# Designing a nanobody against an ester cyclase

How does a binder hold a surface made of greasy side chains and bare backbone? This site on an ester cyclase combines leucine, methionine and aromatic residues, which offer nonpolar packing, with glycines, whose only hydrogen-bonding groups lie in the main chain.

Target sequence: MTATEKNKAVTRRFWEEVFNGRELSLIDELFTTDWVYHGVGGQKIYGLKGLKQFLTDYYTAFPDIQVKVENLIAEGDKVVSHVISHGTHKGELMGIAPTGKQVTVPVICISRFEGDKIVEDWEIIDLFGMLQQLDVIPSPGQK

Starting nanobody: DVQLVESGGGLVQPGGSLRLSCAASESNDGFAVYAWYRQGPGEQRELVAVIDVVGSTSYADSVKGRFTISRDNAKNMVYLLMSNLRPEDTAVYYCNRLLPGPWGQGTQVTVSS

All structures and effects on binding described here are computed estimates, and none has been tested in the laboratory. Residues are numbered sequentially along each chain, not by an antibody scheme. Each variant is made from, and compared with, the best design so far, called the template.

## 1. V54G

Problem: What happens when V54G removes a small branched side chain from CDR2?

Solution: The variant scores about level with the template and is not kept. Neither valine nor glycine has a steady contact with the target here. Binder L98 gains packing against target M94, with no evident benefit.

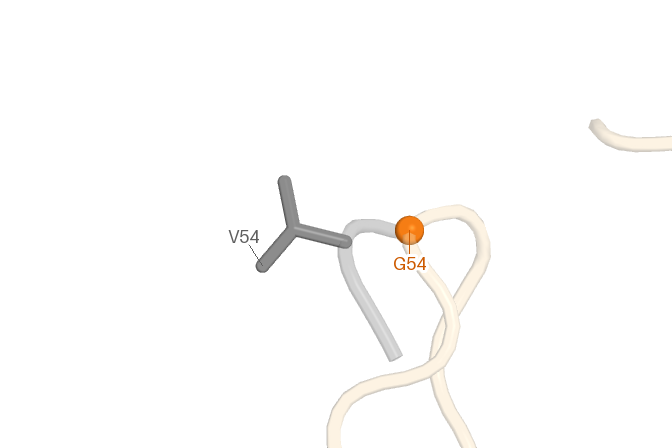
V54G is shown with the old side chain gray and the new residue orange; target residues, blue in close-ups, are too distant to appear. The close-ups each come from a single predicted structure, whose polar contacts are dashed; some don't hold up in repeat predictions, and the text doesn't count them.

## 2. L98N

Problem: L98N exchanges a CDR3 leucine for a polar amide of similar size. How does it fare?

Solution: It scores far below the template and is dropped. L98 rests against L127 in a target helix, whereas the variant cannot be placed on the target with confidence. Its contacts are therefore unknown, but asparagine is probably a poor partner for this nonpolar surface.

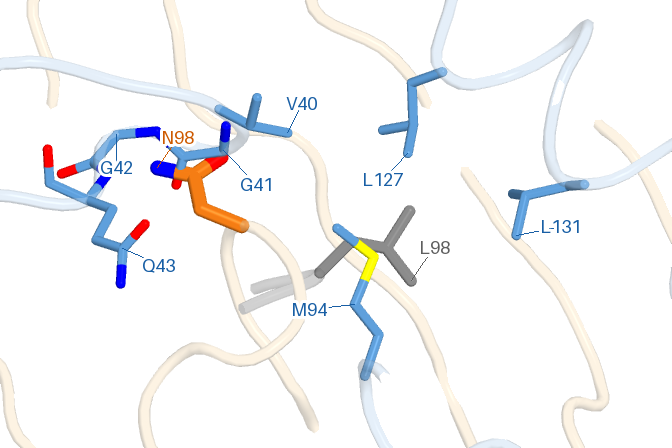
L98N is laid onto the earlier design's pose, near target residues including V40, M94 and L127.

## 3. T57I

Problem: What follows when T57I replaces a CDR2 hydroxyl with hydrocarbon?

Solution: The variant scores above the template and replaces it. Threonine has no steady target contact, while isoleucine grazes target F128. Binder V33 also gains packing on target G41, and binder L98 on target M94. With so little direct contact, the benefit may be indirect.

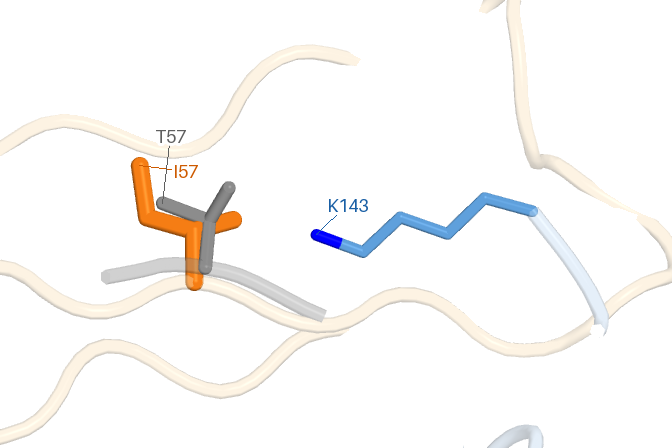
T57I is shown with target K143.

## 4. S56K

Problem: S56K puts a long, positively charged side chain into CDR2. What is the effect?

Solution: It scores above the template, so K56 is carried forward. Serine only brushes target F128, but lysine packs against it. Lysine carries its charge at the end of a hydrocarbon stem, and that stem plausibly suits the aromatic ring.

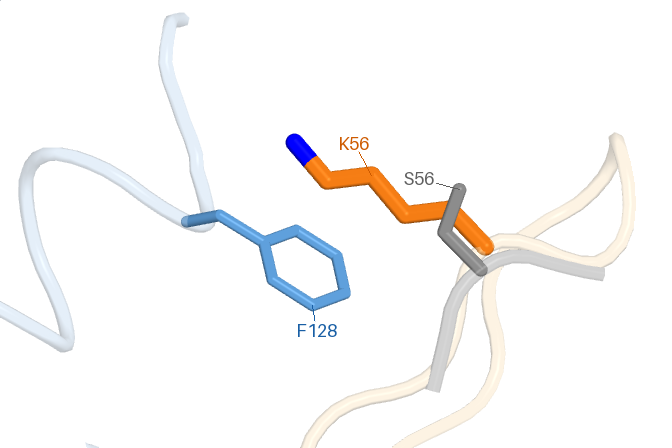
S56K appears beside target F128.

## 5. L98I and L99F

Problem: How does the design respond when L98I shifts a branch point and L99F adds a ring in CDR3?

Solution: The pair scores above the template, and both mutations stay. I98 packs against target M94 and L127, which L98 touches only lightly in the template. Where L99 meets just target Q43, F99 also reaches V40, Y58, L93 and M94. Binder Y37 and P100 gain packing on target M94 too. Fuller coverage of this largely nonpolar patch is the likely reason, though this variant cannot divide the credit between the mutations.

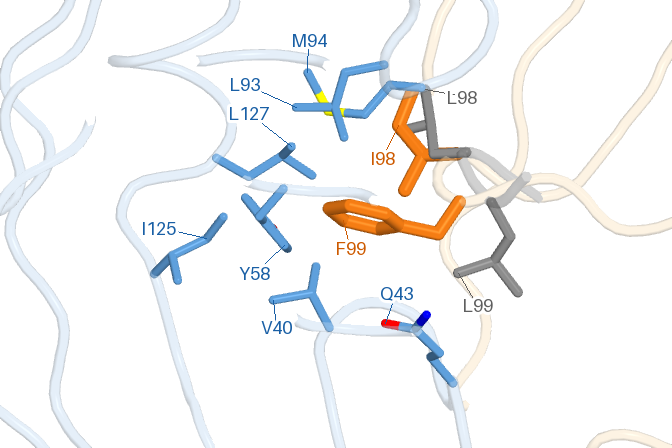
L98I and L99F are shown among target V40, Q43, Y58, L93, M94, I125 and L127.

## 6. Y59P and I98S

Problem: What comes of combining Y59P in CDR2 with I98S in CDR3?

Solution: The result scores far below the template, and neither mutation is kept. In the template, Y59 skims target I137 and P138, and I98 lies against target M94 and L127. The variant has no reliable placement. Serine may forfeit nonpolar packing and proline may distort the backbone, so either or both could be responsible.

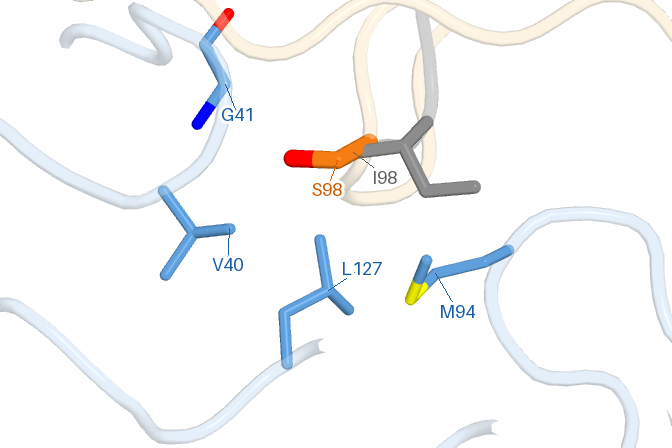
I98S is shown with target V40, G41, M94 and L127.

## 7. P100L

Problem: P100L trades a CDR3 proline for a more flexible leucine. Where does it stand?

Solution: It scores below the template, so proline remains. Both residues pack against target M94, leaving the loss unexplained by contacts. Proline's restricted backbone may help hold the neighboring I98 and F99 in position.

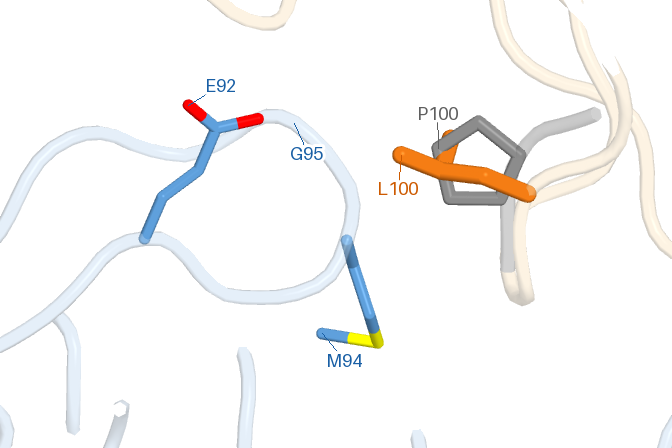
P100L appears with target E92, M94 and G95.

## 8. A32S and D52T

Problem: A32S adds a hydroxyl to CDR1 while D52T removes a charge from CDR2. What is the net result?

Solution: Together they score below the template and are discarded. A32 lightly touches target G41 and G42, whereas S32 hydrogen-bonds to the G41 backbone. T52 packs on target F128, as aspartate does. The new hydrogen bond does not ensure a gain, and the two effects cannot be separated here.

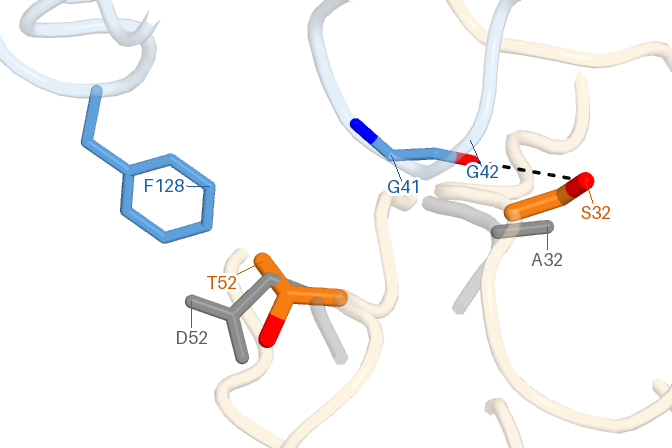
A32S and D52T are shown with target G41, G42 and F128.

## 9. F31Y

Problem: What does F31Y, which adds a hydroxyl to a CDR1 ring, do to the design?

Solution: The variant scores about even with the template, which stays as it is. Glancing contact with target G41 and G42 becomes a hydrogen bond between the backbones of binder Y31 and target G42. That bond makes no use of the added hydroxyl.

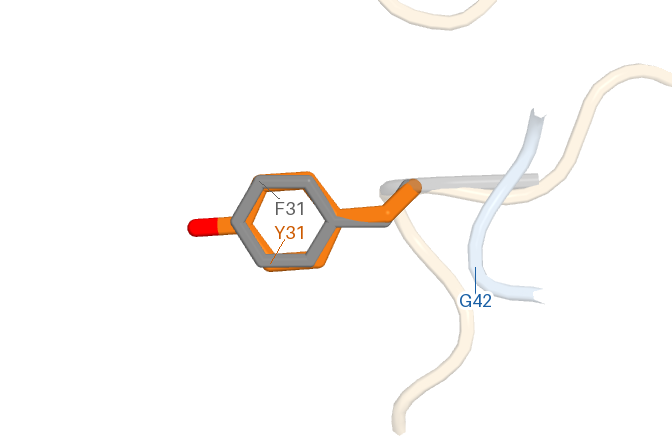
F31Y appears beside target G42.

## 10. F99L

Problem: F99L restores the original CDR3 leucine while leaving I98 in place. How does it compare?

Solution: Leucine scores below the template, and F99 is retained. L99 keeps contact with target V40, Q43 and M94 but loses Y58 and L93. This isolates a contribution from phenylalanine, probably because its larger ring reaches more of the patch.

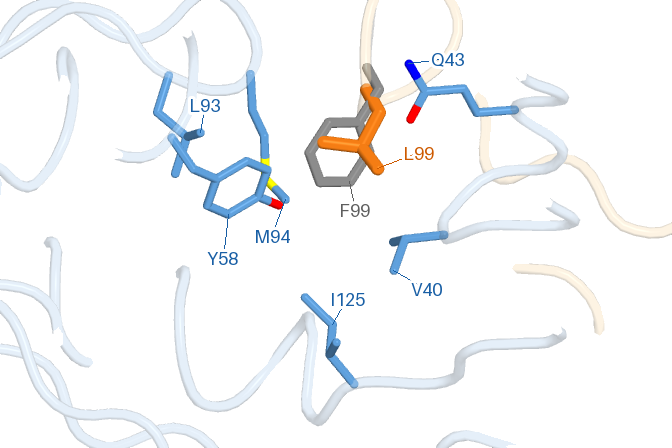
F99L is shown among target V40, Q43, Y58, L93, M94 and I125.

## 11. F31I

Problem: What if F31I replaces the CDR1 ring with a branched aliphatic side chain?

Solution: It scores much the same as the template and is not adopted. Isoleucine packs against target G42, where phenylalanine only brushes G41 and G42. Closer side-chain contact with this glycine seems to add little.

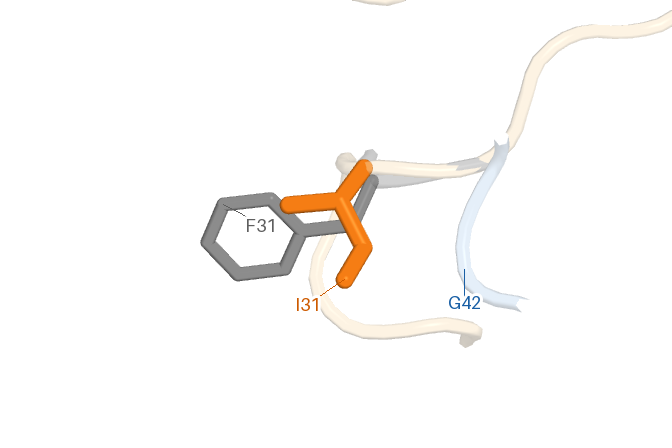
F31I is shown with target G42.

## 12. D52N

Problem: D52N turns a CDR2 carboxylate into a neutral amide of nearly the same shape. What happens?

Solution: This variant scores far below the template, so aspartate stays. Both residues lie against target F128, and the contacts do not explain the drop. Since the variant containing T52 also falls short, the carboxylate may matter, perhaps through its charge or by organizing CDR2.

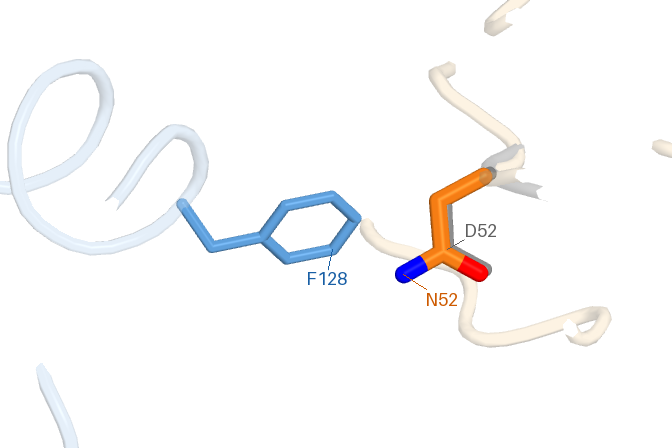
D52N appears beside target F128.

## 13. S58G

Problem: How does removing a CDR2 side chain with S58G affect the design?

Solution: The variant scores above the template and takes its place. Binder S58 packs against target F128 and I137, which glycine hardly reaches. Meanwhile, binder R97 gains a hydrogen bond to the backbone of target G41. Less bulk or more backbone freedom may let the nanobody settle differently.

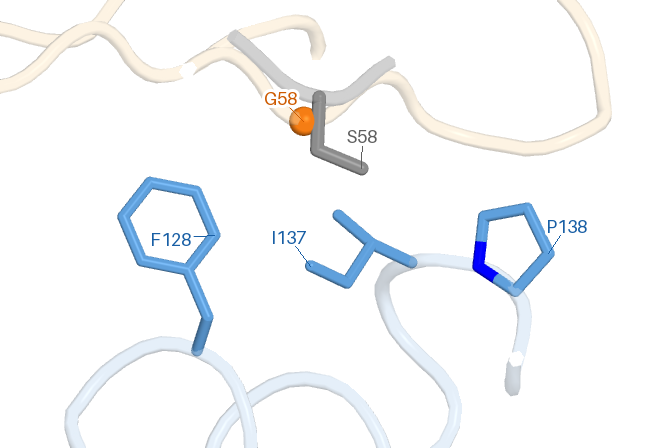
S58G is shown with target F128, I137 and P138.

## 14. V33T

Problem: V33T swaps a methyl for a hydroxyl in CDR1. What is the outcome?

Solution: It scores on a par with the template, and valine remains. Packing on target G41 and L127 gives way to a backbone-to-backbone hydrogen bond with G41, while binder R97 loses its own bond to that glycine. These changes may roughly cancel.

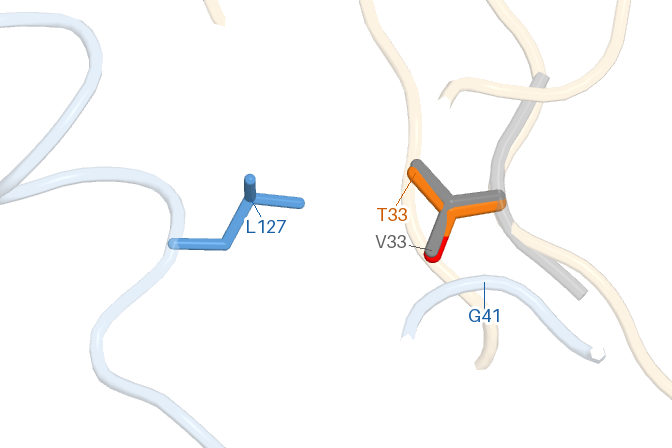
V33T appears with target G41 and L127.

## 15. A32Y

Problem: What results when A32Y replaces a small CDR1 side chain with a large aromatic one?

Solution: The variant scores roughly level with the template and is set aside. Alanine grazes target G41 and G42, while tyrosine packs on G42. The backbone of binder V33 gains a hydrogen bond to target G41 as binder R97 loses one, which suggests another even exchange.

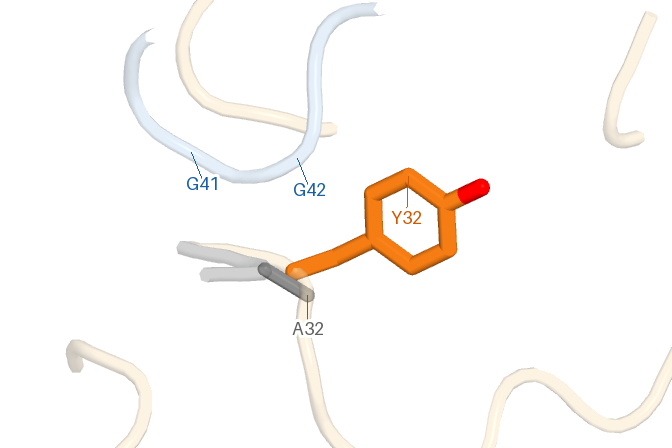
A32Y is shown with target G41 and G42.

## 16. F31A

Problem: F31A cuts a CDR1 side chain back to a methyl group. How does it fare?

Solution: It scores about the same as the template, so F31 stays. In the current template, F31 forms a backbone-to-backbone hydrogen bond with target G42, and alanine preserves it. Together with the tyrosine and isoleucine results, this suggests that the side chain matters little here.

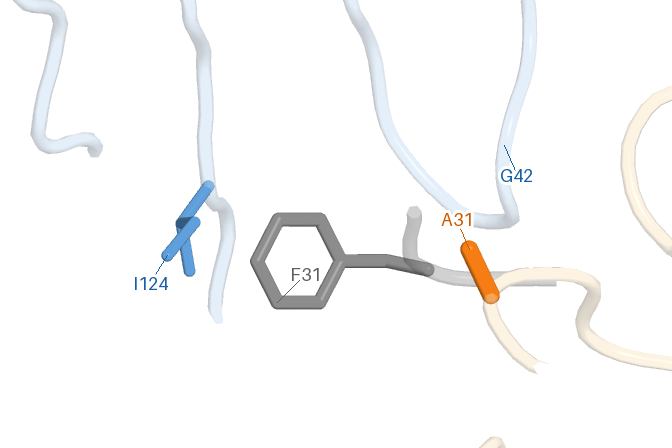
F31A appears with target G42 and I124.

## The final design and what the target wants

The best design is the template from variant 13, which carries S56K, T57I, S58G, L98I and L99F. It scores far above the starting nanobody, and its interface is predicted with confidence.

Final sequence: DVQLVESGGGLVQPGGSLRLSCAASESNDGFAVYAWYRQGPGEQRELVAVIDVVGKIGYADSVKGRFTISRDNAKNMVYLLMSNLRPEDTAVYYCNRIFPGPWGQGTQVTVSS

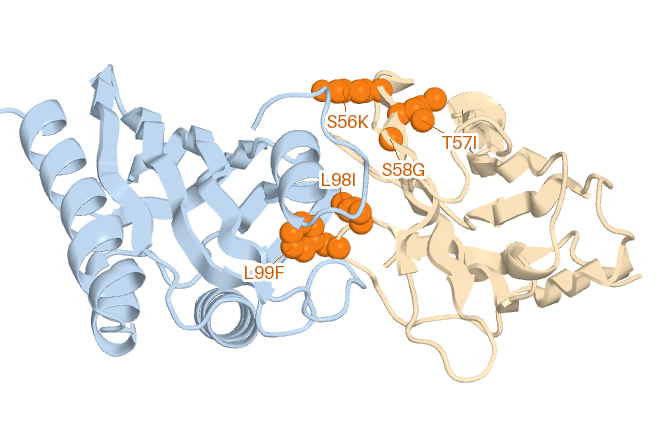
The final complex is shown with the target pale blue, the binder pale orange and the side chains that differ from the start as orange spheres.

The predictions favor a nonpolar CDR3 surface around target M94. Binder position 98 suits a branched hydrocarbon that also reaches target L127. Position 99 prefers phenylalanine, which extends to target Y58 and L93, and position 100 prefers proline, in both cases over leucine.

Around target F128, the predictions favor aspartate at binder position 52 and a long lysine at 56, alongside V50, with isoleucine at 57 and glycine at 58. Target G41 and G42 offer backbone hydrogen bonds to binder R97 and CDR1, where the single mutations tried at 31 to 33 make little difference. Binder framework residues Y37, Q44, L47 and W103 complete the modeled interface, although their preferences, like those of V50 and R97, are untested.

For predicted binding, avoid shrinking F99 to leucine, giving up P100 or replacing D52, even with its closely matched amide. Small polar residues at binder position 98 also look unfavorable, with the clearest evidence coming from asparagine.